Antibody recognition of MJ1618

MJ1618 is an uncharacterized protein from the archaeon Methanocaldococcus jannaschii.

Target sequence: MITMKIIKTEYDKIKPYITKDGSIIRELLHPNIYKGVKQSLAEAIVPVGSKTLLHKHYTSEEIYYILEGRGLMTLDNEKFEVKKGDTIYIPPKTPHKIENIGNVPLKILCCSYPPYSHEDTEILE

Starting antibody Fv: VH: QVQLVQSGAEVKKPGSSVKVSCKASGGDFDEAITSWVRQAPGQGLEYLGWIKLGRGLIKYNEKFKGRVTITADKSTSTAYMELSSLRSEDTAVYYCARREEEIPDSPDYGEYWGQGTMVTVSS VL: DVVMTQSPLSLPVTLGQPASISCRSSQSVLDYRGYDLLYWFQQRPGQSPRRLIYKASNRDSGVPDRFSGSGSGTDFTLKISRVEAEDVGVYYCMQFFNRRYTFGQGTKLEIK

Co-folded model of the target and the binder:
């Protein structure tokens, strides 16, 4: 029998924090807490009338999955609307931001490989 | 728990180069950030650059443009800082320091400093 | 570039009394993820620097609880509630902005 270590996080036990741009982040799974994990998964909530700062990651690719709401995504020089169920791939070194253009909180799952890292992230505005 | 041991003191002539090593015991070498900091006699701390080997990320202080090279060797758990075109004002103690990446709710894994390496640049 | 300015640069303190060191940055050190990238270091005579405080207000493991950090944005303070003989040394603030580290000038704490 394989002695696999089970890693499960519970949403209601994860403390959210508020970013510089007013977004609410929950680090659902991150290797700083669970050593050996190769990816990170976070939930970001962008309040009505808010947007994230333009930023890029030097090494991480990201996938955004829209859980709820409507957004205006900026990806490099392109802008496009996103809605619940949409998936967006963000390559490394690609400037991006997302704005809530709906009337409910914009909820996004953010998967990163390699995991999210401050030293990997540059604010552009 | 993590120990950083640096190479020994060096005396160098102007225009030459110096390469200081920093060997780590313990910790996660790949996800750790190794920083290089110097301190001229009687002066404050001055940042040179950092490396995160697991990501291939390196950032230098622009003040040292083109003179500083930071590398690392995972197999020996050793980071290196090379400063070229040495001048008398480069006389300082050179430190390495190591920390792991942090997120708001993660445990702090600490920050560790080497003992320092005196580099003297004189004719 | 961000400039870090410490005050005072020299701080004579009576043993057992409180001490307070100010650090001001020329621009906000607030990270993308919403916390202040401001750190405090202690350098005892003849020793390597030691981190005391990370992210403005969090004490490192093994740092006595008489040390505390506070502030946000551009203005930060390190406080020692009761100075002990072992606290003699130079204290540095340091910030991280856009993947760069910058140190303040240092504050020399002495027992008078």
């Amino acid at each position: 029998m394989i002695t696999m270590k089970i890693i499960k996080t519970e949403y209601d036990k994860i403390k959210p924090y508020i970013t510089k741009d007013g977004s609410i982040i929950r680090e659902l799974l991150h290797p700083n807490i669970y050593k050996g994990v190769k990816q990170s998964l976070a939930e970001a909530i962008v309040p009505v009338g808010s947007k994230t700062l333009l930023h890029k990651h030097y090494t991480s690719e990201e996938i955004y999955y829209i859980l709820e709401g409507r957004g205006l995504m900026t990806l490099d020089n392109e802008k496009f609307e996103v809605k619940k169920g949409d998936t967006i791939y963000i390559p490394p070194k690609t400037p991006h931001k997302i704005e809530n253009i709906g009337n409910v909180p914009l909820k996004i799952l953010c998967c990163s490989y390699p995991p999210y890292s401050h030293e990997d992230t540059e604010i552009l505005e | 728990q993590v120990q950083l041991v640096q190479s020994g003191a060096e005396v160098k002539k102007p225009g030459s180069s110096v390469k200081v090593s920093c060997k780590a015991s313990g910790g996660d070498f790949d996800e750790a950030i190794t920083s290089w900091v110097r301190q001229a006699p009687g002066q404050g701390l001055e940042y040179l650059g950092w490396i995160k080997l697991g990501r291939g990320l390196i950032k230098y202080n622009e003040k040292f443009k083109g003179r500083v090279t930071i590398t690392a060797d995972k197999s020996t758990s050793t980071a290196y800082m090379e400063l070229s075109s040495l001048r008398s004002e480069d006389t300082a103690v050179y430190y390495c320091a190591r920390r792991e990446e942090e997120i708001p709710d993660s445990p702090d894994y600490g920050e560790y400093w080497g003992q320092g390496t005196m580099v003297t640049v004189s004719s | 570039d961000v400039v870090m300015t410490q005050s005072p640069l020299s701080l004579p303190v009576t043993l057992g009394q409180p001490a307070s060191i100010s650090c001001r940055s020329s621009q906000s050190v607030l990270d993308y993820r919403g916390y202040d990238l401001l750190y405090w270091f202690q350098q005892r005579p003849g020793q390597s620097p030691r981190r005391l405080i990370y992210k403005a207000s969090n004490r490192d493991s093994g740092v006595p609880d008489r040390f505390s950090g506070s502030g946000s944005g551009t203005d930060f303070t390190l406080k020692i509630s009761r100075v002990e003989a072992e606290d003699v040394g130079v204290y540095y603030c340091m910030q991280f902005f856009n993947r760069r580290y910058t140190f303040g000038q240092g504050t020399k704490l002495e027992i008078k």

The site includes a short helix, H118 to D120, with strand residues such as Y17, E27, H55 and I123 and loop residues such as K35, Y58 and Y116. Antibody residues are marked HC (heavy chain) or LC (light chain), and unmarked residues belong to the target. Numbering is sequential along each chain. All structures and outcomes here are computed predictions, not measurements. Each mutant is built on and compared with the best design so far, called the reference.

The first mutant, LC Y35H, replaces a CDR-L1 tyrosine with no steady target contact. Following this mutation, the complex is predicted to be more stable, and the mutant becomes the reference. The histidine rests against Y17, where its smaller ring may fit more easily.

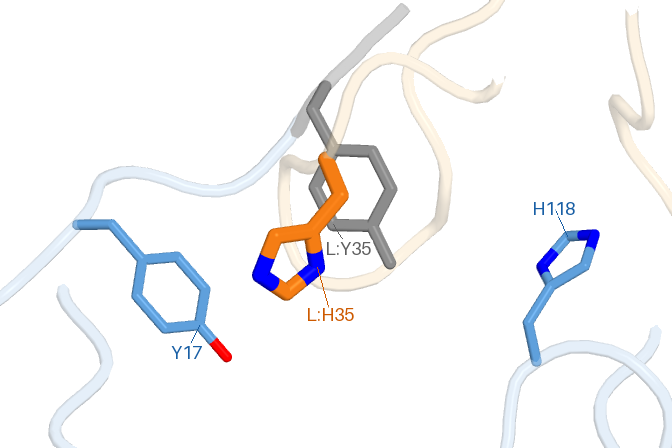
LC Y35H near Y17 and H118, with the old side chain gray, the new one orange and target residues blue. Here and below, any dashes link polar atoms that lie close in one sampled model; some don't hold up in repeat predictions, and the text doesn't count them.

In HC I103Y + HC Y109L + LC L30Q, the original CDR-H3 isoleucine touches N32 and K35, the tyrosine has no steady partner, and the leucine touches K20. The predicted effect is affinity-neutral. HC Y103 meets P31 and P115 to S117, HC L109 stays free, and LC Q30 only grazes K20, so gains and losses may cancel.

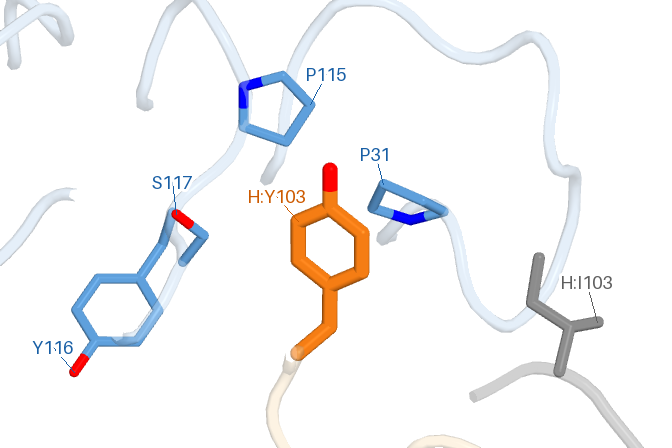
HC I103Y near P31 and P115 to S117, with the old binder overlaid on the new pose.

HC R55I + LC R33F replaces two arginines. The first bonds with T59, D120 and the P115 backbone; the second pairs with E27 and lies against Y17, I25 and Y116. The mutations are predicted to leave a far poorer binder. The complex cannot be modelled with confidence, plausibly because two salt bridges go at once.

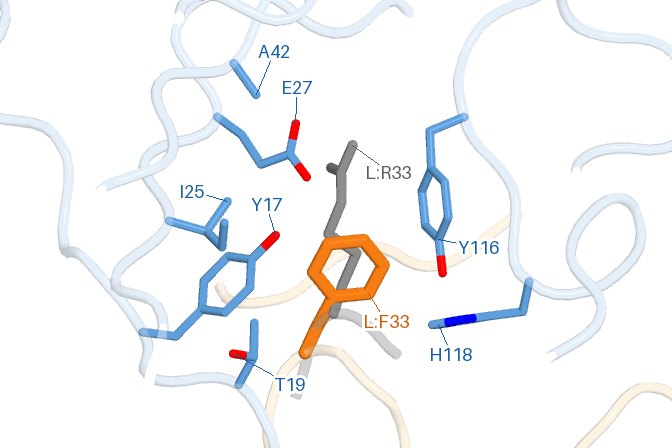
LC R33F near Y17, I25, E27 and Y116.

HC I33S + HC Y109K + LC R99L changes an isoleucine touching E119, the free tyrosine, and an arginine hydrogen-bonded to Y58 and the E119 backbone. The computed verdict is that the change is inconsequential. LC L99 keeps packing against both partners, while new hydrogen bonds, including HC S33 to E119 and HC K109 to the N32 backbone, may offset those lost.

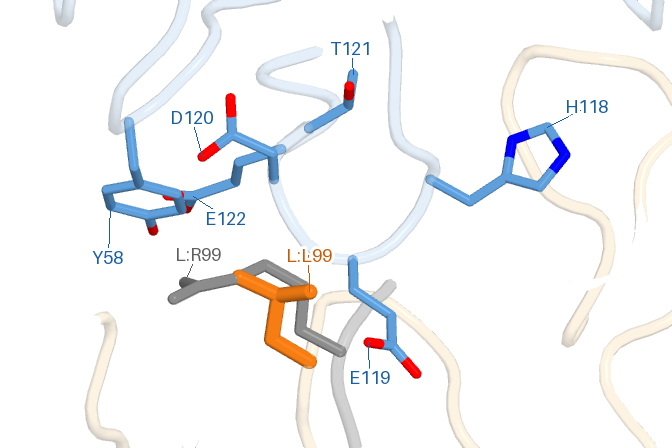
LC R99L near Y58 and E119.

LC Y32I + LC L37W alters a tyrosine that contacts L53, H55, Y116 and I123, and a leucine that hardly reaches H118. Predicted binding is far stronger, and this mutant becomes the reference. The isoleucine sits against H55, Y116 and I123, while the tryptophan covers H118 and hydrogen-bonds to it. Better fit at either position could contribute.

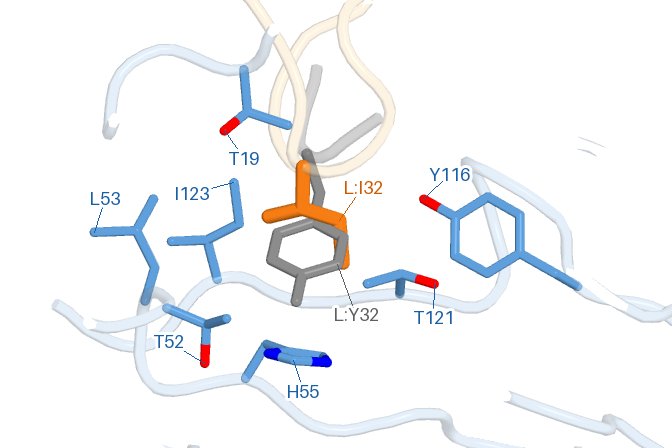
LC Y32I among L53, H55, Y116 and I123.

HC I103Y + HC S106D replaces an isoleucine now touching only K35 and a serine with no steady contact. The modelled interaction is neither stronger nor weaker. The tyrosine meets N32 and I33 of the target, and the aspartate forms a salt bridge with K35, but these contacts bring no evident net gain.

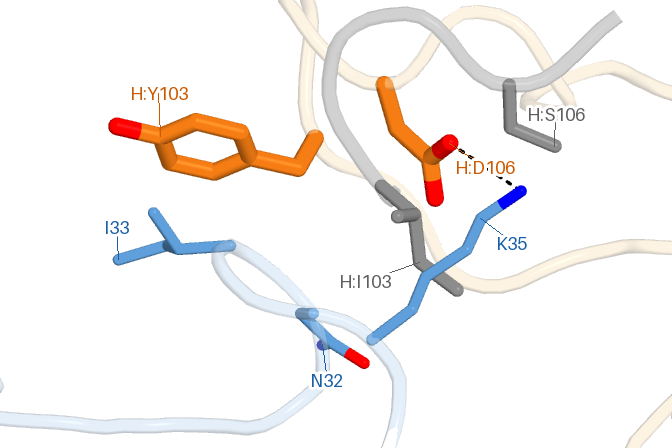
HC I103Y + HC S106D near target N32, I33 and K35, with the old binder overlaid on the new pose.

LC R33V removes the arginine that pairs with E27 and leans on I25 and Y116. The resulting complex is predicted to be less stable. Valine keeps both packing contacts, which points to the missing salt bridge as the cause.

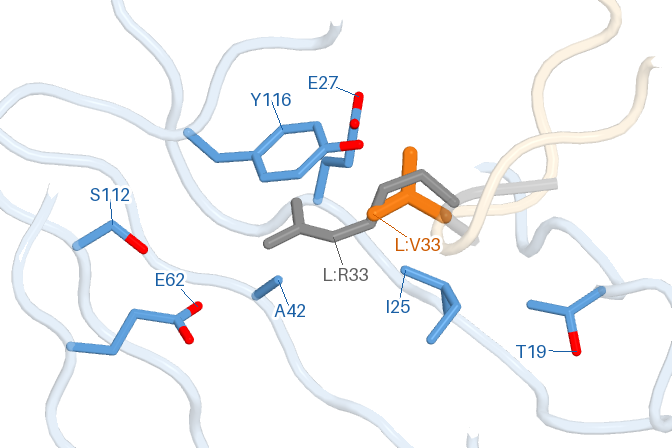
LC R33V near I25, E27 and Y116.

LC R99G removes a CDR-L3 side chain spanning Y58, E119, T121 and E122. The mutation is predicted to reduce affinity. Glycine holds none of these contacts. Since leucine is tolerated in an earlier combination, lost packing may matter more than lost charge.

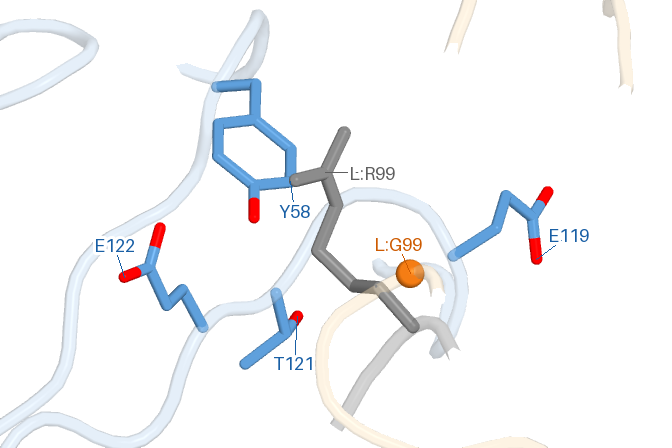
LC R99G near Y58, E119, T121 and E122.

LC W37Y exchanges the tryptophan that covers and hydrogen-bonds to H118. Against the reference, binding is predicted to be essentially unchanged. Tyrosine loses the bond but keeps the packing, suggesting that an aromatic ring is enough here.

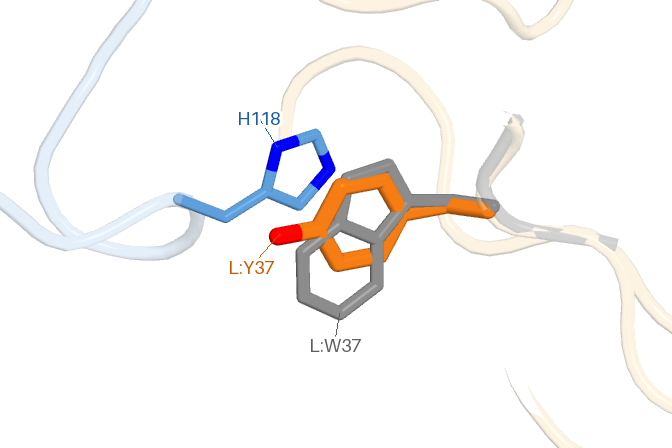
LC W37Y beside H118.

LC I32Y restores the starting tyrosine where isoleucine contacts H55, Y116 and I123. The computed verdict is strongly detrimental. Tyrosine touches the same residues and T121 as well, so the contacts alone do not explain the loss; a compact aliphatic group may simply fit better. This reversal shows that the isoleucine matters in its own right.

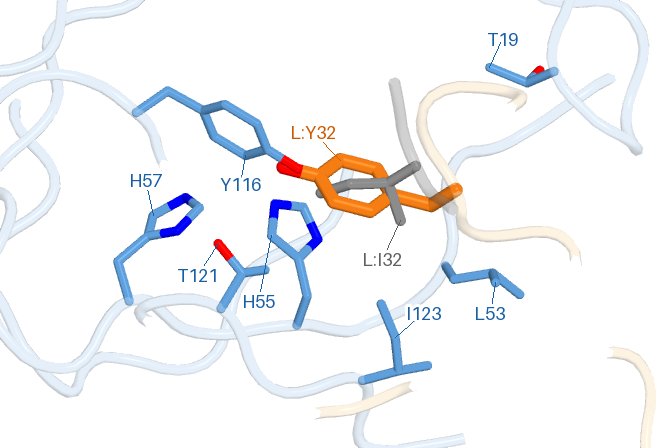
LC I32Y among H55, Y116, T121 and I123.

LC L30Q + LC I32D + LC F97V changes that same isoleucine, a leucine on T19 and K20, and a phenylalanine on I123. Predicted binding is far weaker than that of the reference. The aspartate hydrogen-bonds to Y116 and touches I123, while glutamine and valine only brush K20 and H118, respectively. Lost hydrophobic contact and a partly buried charge are likely costs, though their shares are unknown.

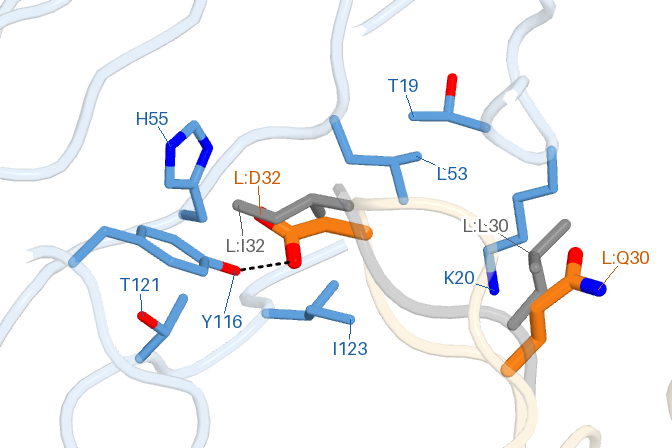
LC L30Q + LC I32D near T19, K20, H55, Y116 and I123.

HC I33T + HC I103Y replaces the isoleucines touching E119 and K35, respectively. Relative to the reference, the predicted interaction is about equally strong. Threonine hydrogen-bonds to E119, and tyrosine lies against H30 and N32, apparently trading one set of contacts for another of similar value.

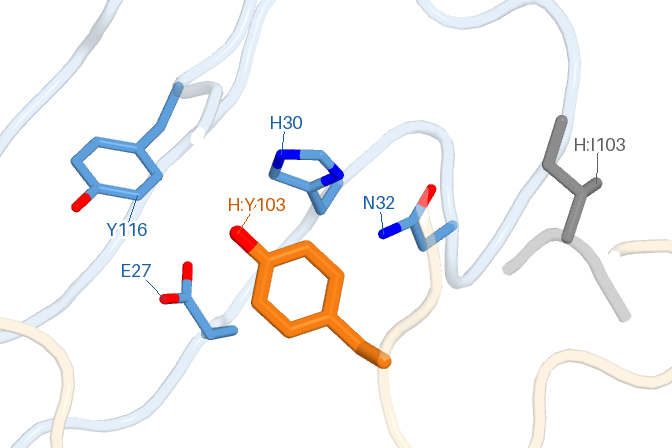
HC I103Y near H30 and N32, with the old binder overlaid on the new pose.

LC N98Y replaces an asparagine that touches I123 and hydrogen-bonds to its backbone. Following this mutation, the modelled complex is much less stable. Tyrosine contacts H118, T121 and I123 and makes a backbone hydrogen bond with H118, but the bond to I123 is gone. A small amide probably suits this strand better than a bulky ring.

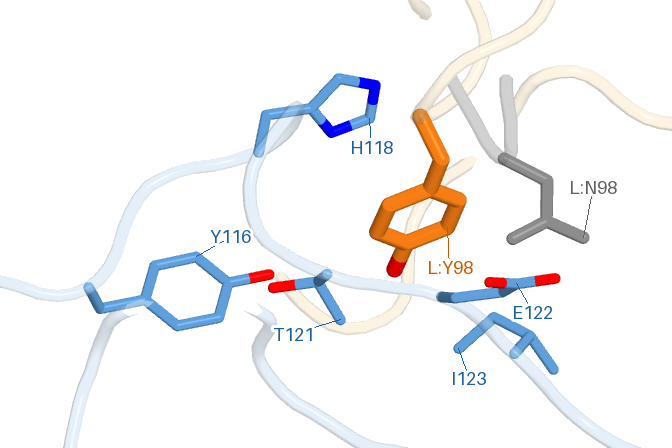
LC N98Y near H118, T121 and I123.

LC I32F + LC R99I alters the isoleucine on H55, Y116 and I123 and the arginine reaching across Y58, E119, T121 and E122. The pair is predicted to reduce affinity sharply. Phenylalanine makes the same contacts as the restored tyrosine did, and LC I99 retains only E122. Both mutations may contribute, given the single mutants at these positions.

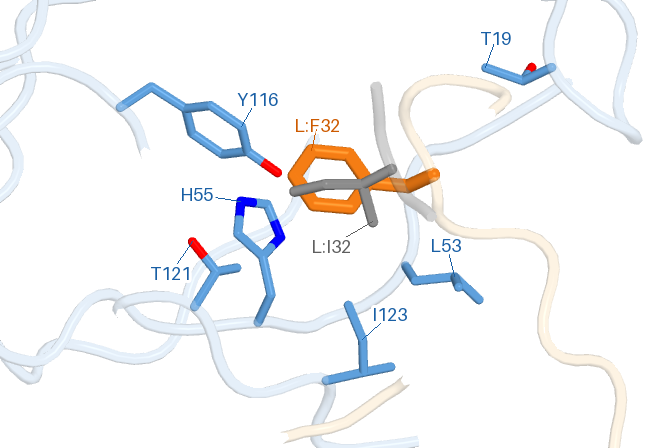
LC I32F among H55, Y116, T121 and I123.

HC I33S + HC K52R + HC L53R changes the isoleucine touching E119, a CDR-H2 lysine salt-bridged to it, and a leucine with no steady contact. The result is predicted to be a far poorer binder. Serine and HC R52 both bond to E119, and HC R53 finds no partner, which leaves the decline unexplained. Nearby HC R55 and HC L57 lose some contacts, so the loop may be disturbed.

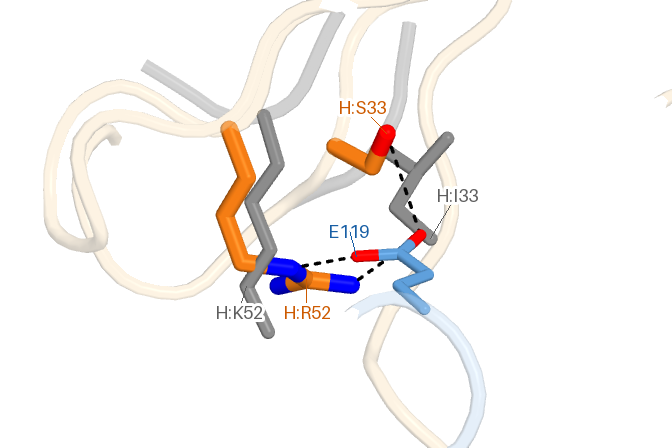
HC I33S + HC K52R beside E119.

HC I33T + HC K52F + HC S106D changes the same two partners of E119 and the free CDR-H3 serine. The computed verdict is slightly beneficial, and the mutant becomes the reference. Threonine hydrogen-bonds to E119, phenylalanine lies against it, and aspartate pairs with K35. The threonine and aspartate each appear in earlier neutral combinations, but no mutant isolates the source of this small gain.

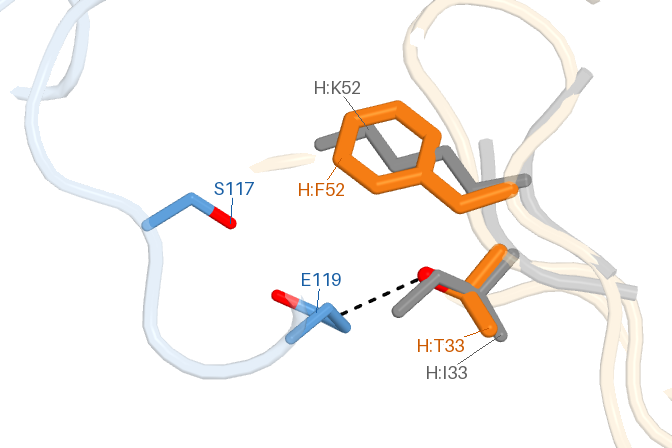
HC I33T + HC K52F near S117 and E119.

This last reference is the best design overall and is predicted to bind far better than the start, with a confidently modelled interface. It carries HC I33T + HC K52F + HC S106D + LC Y32I + LC Y35H + LC L37W.

Final sequence: VH: QVQLVQSGAEVKKPGSSVKVSCKASGGDFDEATTSWVRQAPGQGLEYLGWIFLGRGLIKYNEKFKGRVTITADKSTSTAYMELSSLRSEDTAVYYCARREEEIPDDPDYGEYWGQGTMVTVSS VL: DVVMTQSPLSLPVTLGQPASISCRSSQSVLDIRGHDWLYWFQQRPGQSPRRLIYKASNRDSGVPDRFSGSGSGTDFTLKISRVEAEDVGVYYCMQFFNRRYTFGQGTKLEIK

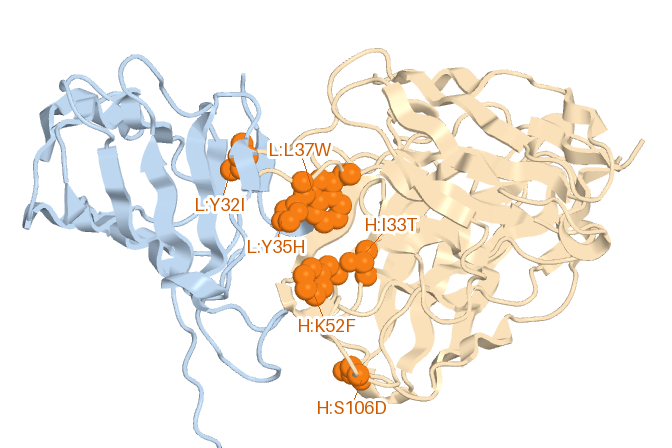
The final complex, with the target pale blue, the binder pale orange and side chains that differ from the start as orange spheres.

The predictions favor a light chain that fits the target closely: a compact hydrophobic residue at LC 32 against H55, Y116 and I123, arginine at LC 33 for E27, and histidine at LC 35 on Y17. Either tryptophan or tyrosine serves at LC 37 against H118. In CDR-L3 they favor asparagine at LC 98 for the I123 backbone, and a side chain at LC 99 that reaches Y58 and E119.

On the heavy chain, the favored design surrounds E119 with HC T33, HC W50, HC F52 and HC R99, and pairs HC R55 with D120, although none of these is tested alone. HC 103 and HC 109 appear tolerant. The predictions disfavor aromatic rings at LC 32 and LC 98, loss of the charge at LC 33, and glycine at LC 99. Evidence from combinations also argues against aspartate at LC 32 and adjacent arginines at HC 52 and HC 53.